Target: MerR family transcriptional regulator from Actinomycetes, possibly a single domain of it: MLSIGEFARLAGVSVRMLRHYDRLGLLRPERVDLHSGYRRYAAAQLERANQLVALKDLGFTLEQVGVLLDDGVDAAARD
Starting nanobody, the first template: QVQLQESGGGLVQTGGSLRLSCKASGRTEFIILVAWSRQAPGKQREFVASISSRTGRTYYSGSVKGRFTVSRDNAKETVYLQMNDLKPEDSAVYYCAALAKSGPGSIAPRLLYWGRGTQVTVSS

Predicted structure:
Amino acid sequence: MLSIGEFARLAGVSVRMLRHYDRLGLLRPERVDLHSGYRRYAAAQLERANQLVALKDLGFTLEQVGVLLDDGVDAAARD
Amino acid sequence: QVQLQESGGGLVQTGGSLRLSCKASGRTEFIILVAWSRQAPGKQREFVASISSRTGRTYYSGSVKGRFTVSRDNAKETVYLQMNDLKPEDSAVYYCAALAKSGPGSIAPRLLYWGRGTQVTVSS
Repeated sequence: MLSIGEFARLAGVSVRMLRHYDRLGLLRPERVDLHSGYRRYAAAQLERANQLVALKDLGFTLEQVGVLLDDGVDAAARD
Repeated sequence: QVQLQESGGGLVQTGGSLRLSCKASGRTEFIILVAWSRQAPGKQREFVASISSRTGRTYYSGSVKGRFTVSRDNAKETVYLQMNDLKPEDSAVYYCAALAKSGPGSIAPRLLYWGRGTQVTVSS
């Protein structure tokens, strides 16, 4: 499990951007510690972060990114 | 692991049509989305159109909706962009891009693959 700062560094995005993704429901922490409230990210979530960055680089809006990832990613992964 | 090659660009008169092709090779089973983007000199790259590899669902930018059509030929691993009613504002280098999922065992995979681009020039 990774802290938000560690995850941000590995994904090549800012902590502010990760909070933005969390608010939009595009990428939420894997766990939130019940006592500390610390947000924890799994290393496996780096793939989704990289996909978000890639779609933004293509020129999609974040709203469009959300629709595209929900629509296409899980179905393609099953094949 | 994915290679993309665009073709079909060229010079065309206002009101004319062109069809671009994007042929994919390599680990194409991992492609989840193919998109067309374009970049004119001095401007930021912008999204044009996309097609989902699984569902075939298409998306268009507002500037091209109704004039451009994206389609896919699965047997040829090729995505097309049919561009009708072309305008000088459509002049740009058009890039094909593929978003791919990570393969099994990939630690730090490259997820976004770009073609080299093809020039489209629309004259008055």

Every structure, contact and binding effect described here was computed, not measured. Residues are numbered sequentially along each chain.

## Step 1: K101Y

The mutation K101Y replaced a long, positively charged side chain in the binder's CDR3 with an aromatic one. What K101 touched was unknown, because the model had not settled on one placement for the template. Predicted affinity decreased, and the template stayed as it was. Y101 had no reliable placement either, so contacts could not explain the loss. The swap did remove a positive charge, which may have mattered.

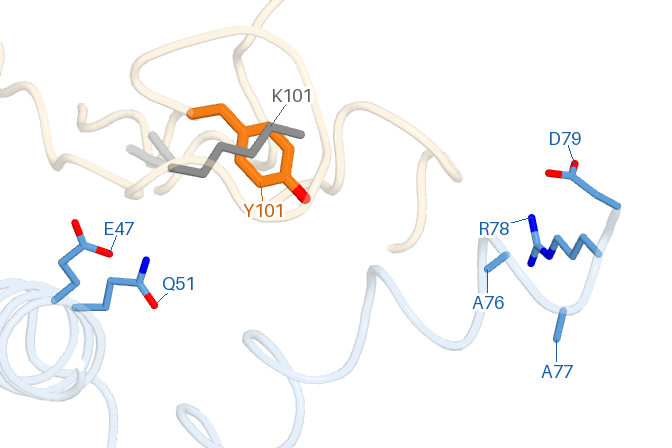
K101Y, with the old side chain in gray, the new one in orange and the target's residues, including E47, Q51 and D79, in blue. In every panel, a dashed line is a polar contact in that particular model; the description keeps to bonds found in a majority of the models.

## Step 2: L112K

L112, near the end of CDR3, was a greasy side chain whose partners were also unresolved. L112K put a long, flexible, charged chain in its place. The outcome was a decrease in predicted affinity, so L112 was kept. K112 had no dependable contacts to read. One possible reason is that a charged chain was costly to bury at this position.

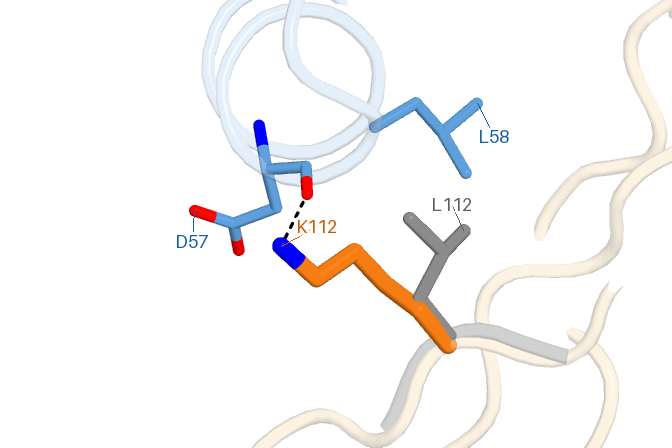
L112K near the target's D57 and L58, with the old binder laid onto the new pose.

## Step 3: R54I, R57S and L112F

Three mutations came together. In CDR2, R54I exchanged a positive charge for a greasy branched chain, and R57S exchanged another for a small polar one. In CDR3, L112F enlarged a greasy side chain. None of the old residues had a trustworthy contact. Predicted affinity decreased again, and none of the three was carried forward. The new residues were equally unplaced. Losing two positive charges may have hurt, but the trio cannot be separated.

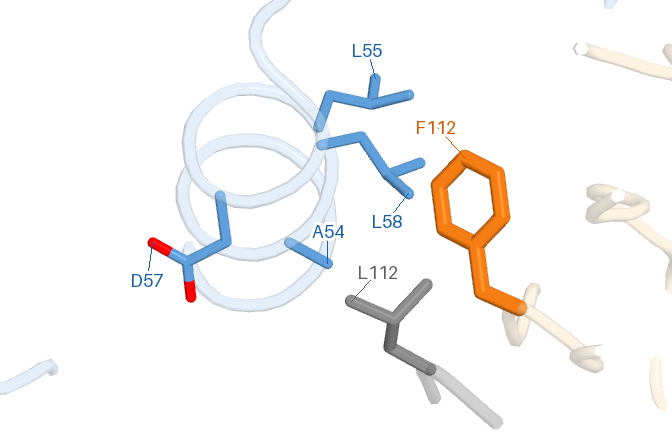
L112F near the target's A54, L55, D57 and L58.

## Step 4: Y59S

Y59S acted alone in CDR2, trimming a large aromatic side chain to a small polar one. Y59's partners in the template were not known. With serine there, predicted affinity went down, and Y59 remained. S59 gave no clear contacts, but the likely cost was the loss of the aromatic ring's broad surface.

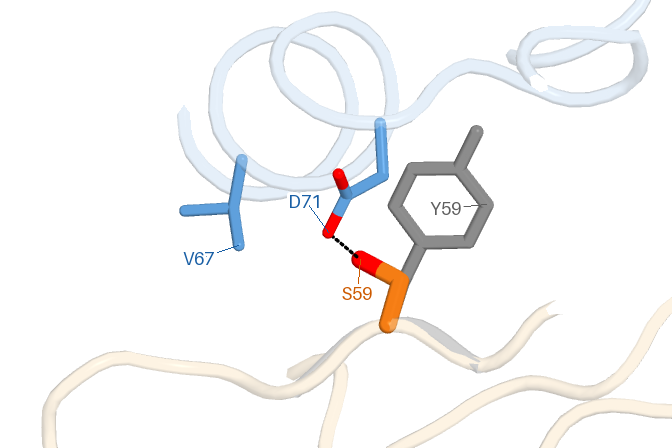
Y59S near the target's V67 and D71, with the old binder laid onto the new pose.

## Step 5: A35R and L99I

A35R put a long, charged side chain where CDR1 had a tiny one, while L99I made a subtle change of shape between two greasy residues in CDR3. Neither old residue had a settled partner. The pair decreased predicted affinity, and the template was unchanged. No contacts emerged for R35 or I99. The arginine was much the larger change in size and charge, so it is the likelier culprit, though the pair was never split.

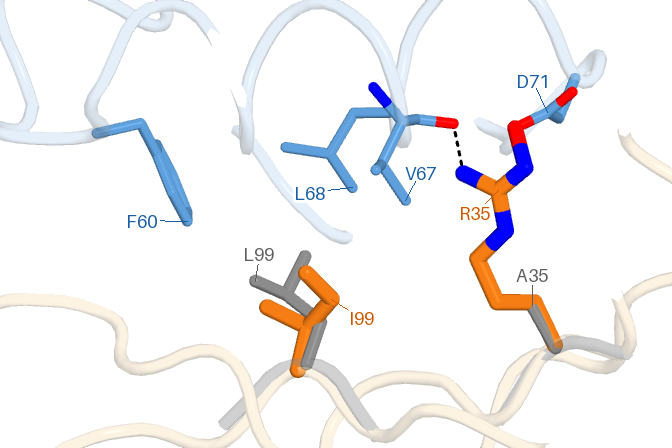
L99I and A35R near the target's F60, V67, L68 and D71, with the old binder laid onto the new pose.

## Step 6: L33Q and L111R

Both mutations replaced leucines with polar residues: L33Q in CDR1 gave an uncharged amide, and L111R in CDR3 a positive charge. What the leucines had touched could not be said. Predicted affinity decreased, and both leucines stayed. The new side chains were no better placed. Losing greasy surface at two positions at once is a plausible cause, with the share of each unknown.

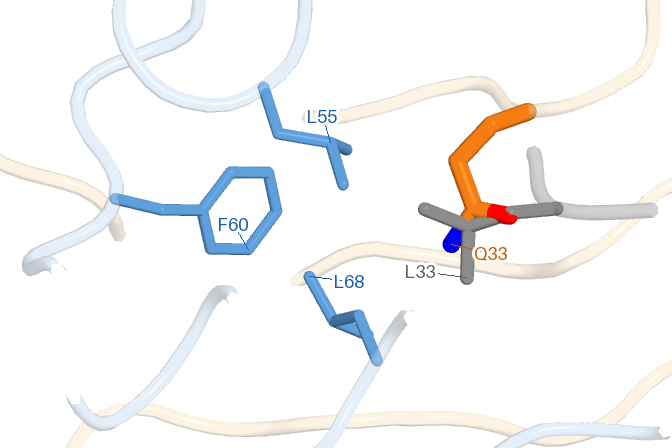
L33Q near the target's L55, F60 and L68.

## Step 7: A35P, S50H and S52Y

A35P introduced a rigid residue in CDR1, while S50H and S52Y replaced two small CDR2 serines with larger ring-bearing side chains. The old contacts were unresolved. Predicted affinity held about level, so the template was retained without these mutations. The new residues had no dependable contacts, and nothing showed whether the changes were individually neutral or cancelled one another.

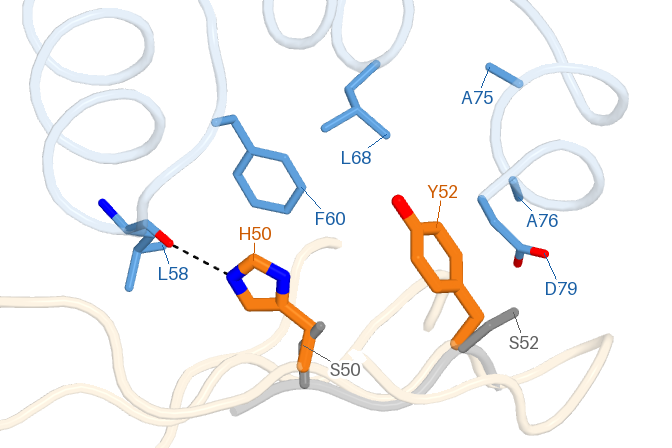
S52Y and S50H near target residues including L58, F60, L68 and D79, with the old binder laid onto the new pose.

## Step 8: R57K and Y59S

R57K kept the positive charge in CDR2 but changed the group carrying it. Y59S again removed the neighboring aromatic ring. Neither original residue had a known partner. This combination also decreased predicted affinity and was dropped. K57 and S59 remained unplaced. Since Y59S alone had also brought a decrease, the missing ring could account for the result, which leaves the effect of R57K open.

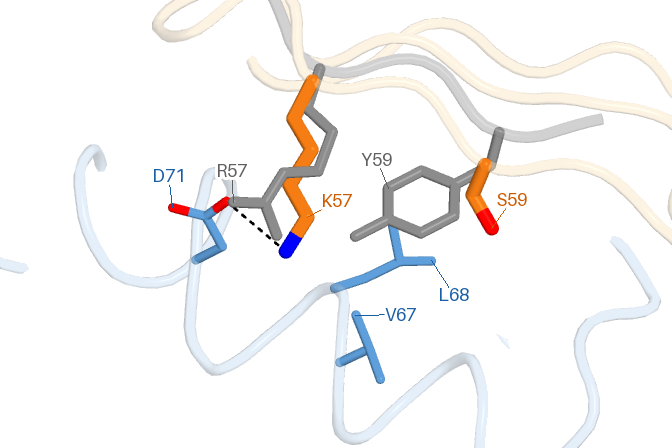
Y59S and R57K near the target's V67, L68 and D71.

## Step 9: Y59F, L99F and P109G

Y59F removed only a hydroxyl from the CDR2 ring. L99F turned a CDR3 leucine into a larger aromatic, and P109G replaced a rigid residue with the most flexible one. The old contacts were still unknown. Predicted affinity increased, and all three mutations entered the template.

The model now settled on a placement. F59 lay against the target's V67 and L68, and F99 against its Q51, A54 and L55, while G109 had no lasting contact. Added aromatic surface against greasy target residues is a likely reason, although the three were not tested apart.

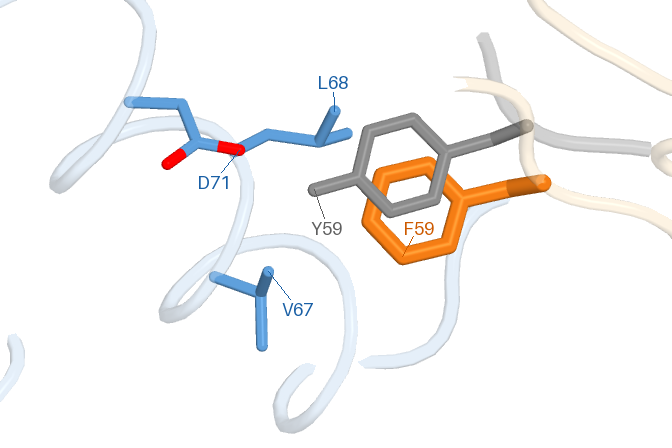
Y59F near the target's V67, L68 and D71.

## Step 10: F30L, F59Y and F99Y

F30L shrank a CDR1 aromatic that had no steady contact with the target. F59Y and F99Y each added a hydroxyl to a ring: F59 had been resting on V67 and L68 of the target, F99 on Q51, A54 and L55. Predicted affinity was essentially unchanged, and the template kept its three phenylalanines.

Y59 now touched the target's L68 and D71, with a hydrogen bond to D71, and Y99 met A54, L55 and V73. L30 still touched nothing steadily, and the binder's S50 lost its contact with the target's F60. The polar gain may have been offset by contacts lost elsewhere.

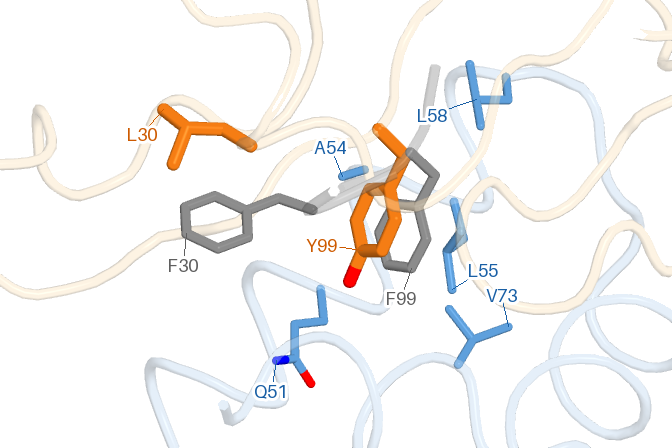
F99Y and F30L near the target's Q51, A54, L55, L58 and V73.

## Step 11: I32V, S50R and L111G

I32V slightly trimmed a CDR1 side chain without a steady contact. S50R put a long, charged chain where a small serine had sat against the target's F60. L111G erased a CDR3 side chain that had covered N50, Q51 and A54. Together they decreased predicted affinity, and none was kept. The placement became unreliable, so the new contacts were unreadable. Stripping L111 of its greasy surface probably contributed, but S50R may have too.

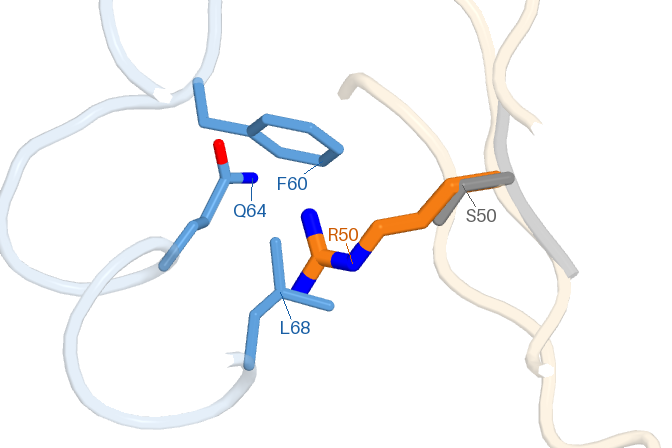
S50R near the target's F60, Q64 and L68, with the variant laid onto the earlier design's pose.

## Step 12: F59Y and A108S

F59Y returned the hydroxyl to the ring that lay on the target's V67 and L68. A108S added a hydroxyl in CDR3, where A108 had no steady contact. Predicted affinity decreased, leaving F59 and A108 in the template. Neither new residue could be placed with confidence. Because Y59 had also appeared in a combination that held level, the contacts do not say which mutation was responsible.

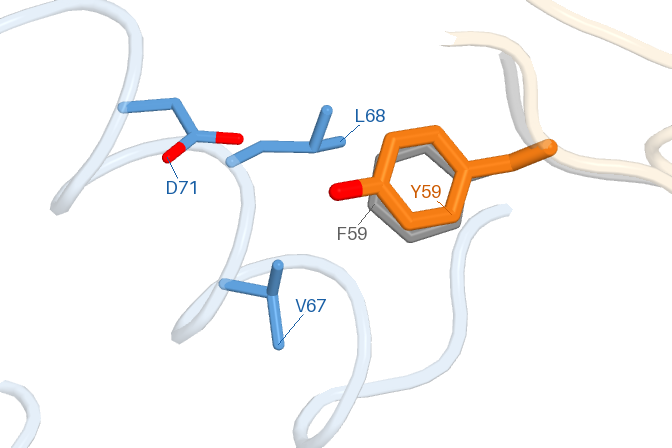
F59Y near the target's V67, L68 and D71, with the variant laid onto the earlier design's pose.

## Step 13: R54K

R54K swapped one positively charged CDR2 side chain for another. R54 had only brushed the target's A75 and D79. There was no real change in predicted affinity, and R54 stayed. K54 made no steady contact. A slight contact was lost while the charge was kept, which fits a position at the edge of the interface.

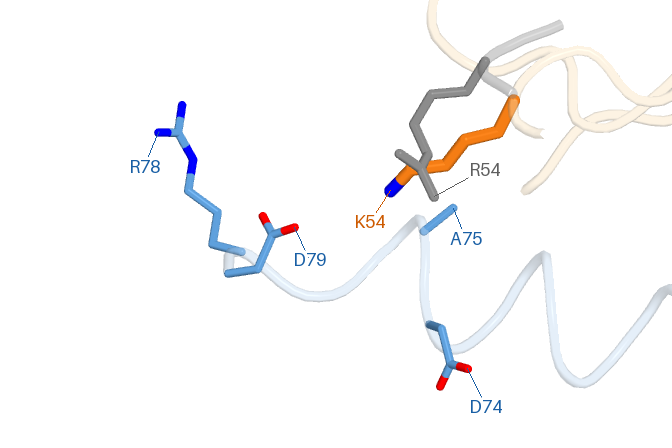
R54K near the target's D74, A75, R78 and D79.

## Step 14: I32L and S52Q

I32L changed the shape of a greasy CDR1 side chain, and S52Q lengthened a polar one in CDR2. Neither I32 nor S52 had held a steady contact. Predicted affinity increased, and both mutations joined the template. L32 now rested on the target's A76, while Q52 lay against V73 and formed a hydrogen bond with D71. Glutamine's extra length and polar end probably helped, though I32L's share is unknown.

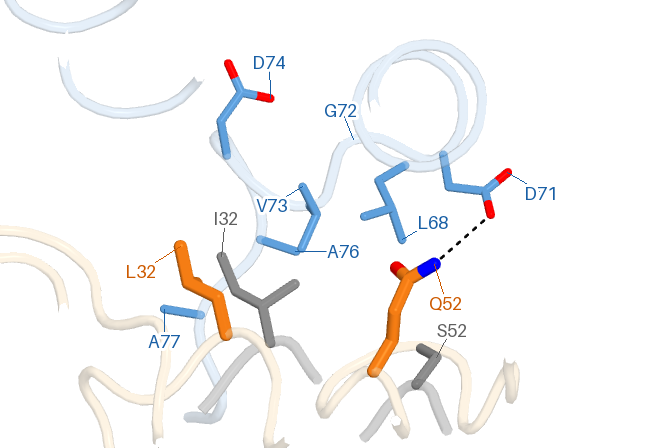
I32L and S52Q near target residues including L68, D71, V73 and A76.

## Step 15: T28R, L33F and I107L

T28R added a positive charge in CDR1 where T28 had no steady contact. L33F enlarged a CDR1 side chain nestled against the target's F60, L68 and V73. I107L reshaped a CDR3 residue that touched L46 and whose backbone hydrogen-bonded to N50. Predicted affinity fell sharply, and all three mutations were discarded. The placement was lost, so no new contacts could be trusted. Phenylalanine may have been too bulky for L33's place, but the other two changes cannot be excluded.

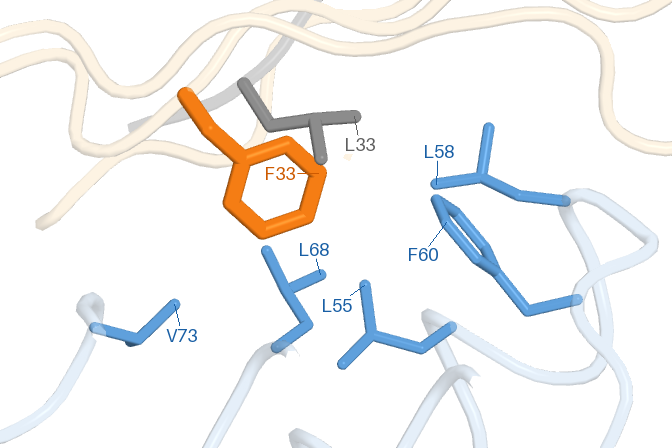
L33F near the target's L55, L58, F60, L68 and V73.

## Step 16: L112S

L112S replaced a greasy CDR3 side chain with a small polar one. L112 had been lying against the target's A54 and L58. Predicted affinity increased greatly, and S112 was carried forward.

S112 still touched A54 and now hydrogen-bonded to D57. Elsewhere, the binder's R45 gained a salt bridge with D57 and a hydrogen bond to its backbone, and A97 came to rest on L58, while L111 let go of A54. A small polar residue probably suited the space beside acidic D57 better than a bulky greasy one.

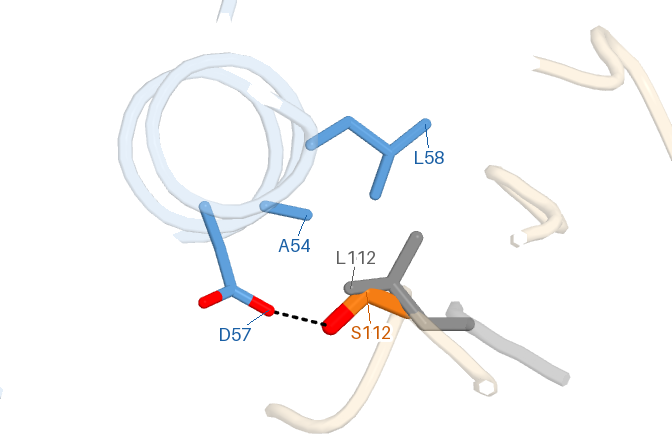
L112S near the target's A54, D57 and L58.

## The best design

The last template was the best overall, with a large predicted gain over the start. It carried I32L, S52Q, Y59F, L99F, P109G and L112S: QVQLQESGGGLVQTGGSLRLSCKASGRTEFILLVAWSRQAPGKQREFVASIQSRTGRTFYSGSVKGRFTVSRDNAKETVYLQMNDLKPEDSAVYYCAAFAKSGPGSIAGRLSYWGRGTQVTVSS

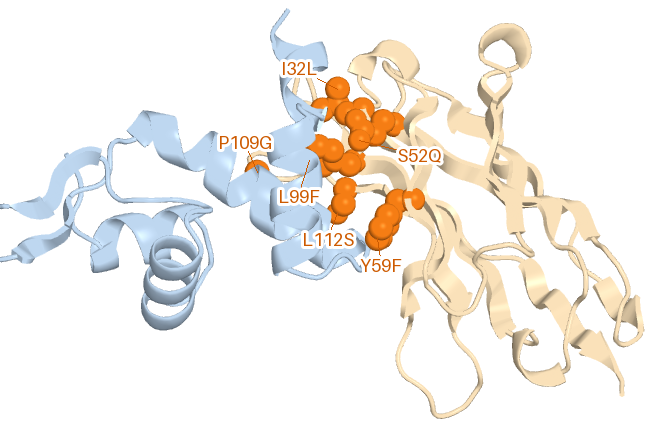
The whole complex, with the target in pale blue, the binder in pale orange and the side chains that differ from the start as orange spheres.

## What this target wants

The predictions favor a binder that covers the target's greasy patch and answers the acidic residues around it. In the final model, L33 filled the area around F60, L68 and V73, and F99 covered Q51, A54, L55 and V73. Leucine is the safest choice at 33, since glutamine and phenylalanine both appeared only in losing combinations. An aromatic suits 99; tyrosine there held level in company. Position 59 also favors a ring: serine lost even alone, while the choice between phenylalanine and tyrosine remains unsettled.

D57 and D71 call for polar or positively charged partners. S112, R45 and W114 met D57, while Q52 and R57 met D71, R57 through a salt bridge. At 112, small and polar is favored: lysine lost alone, and phenylalanine lost within a trio. R57 is worth keeping, though its replacements were never tested alone.

L111 should probably stay greasy, as arginine and glycine both fell in combinations. A35 and S50 sat against L58 and F60, where small residues fit. Arginine at either is best avoided, with the doubt that it was always tested in company. Position 54 appears tolerant of arginine or lysine.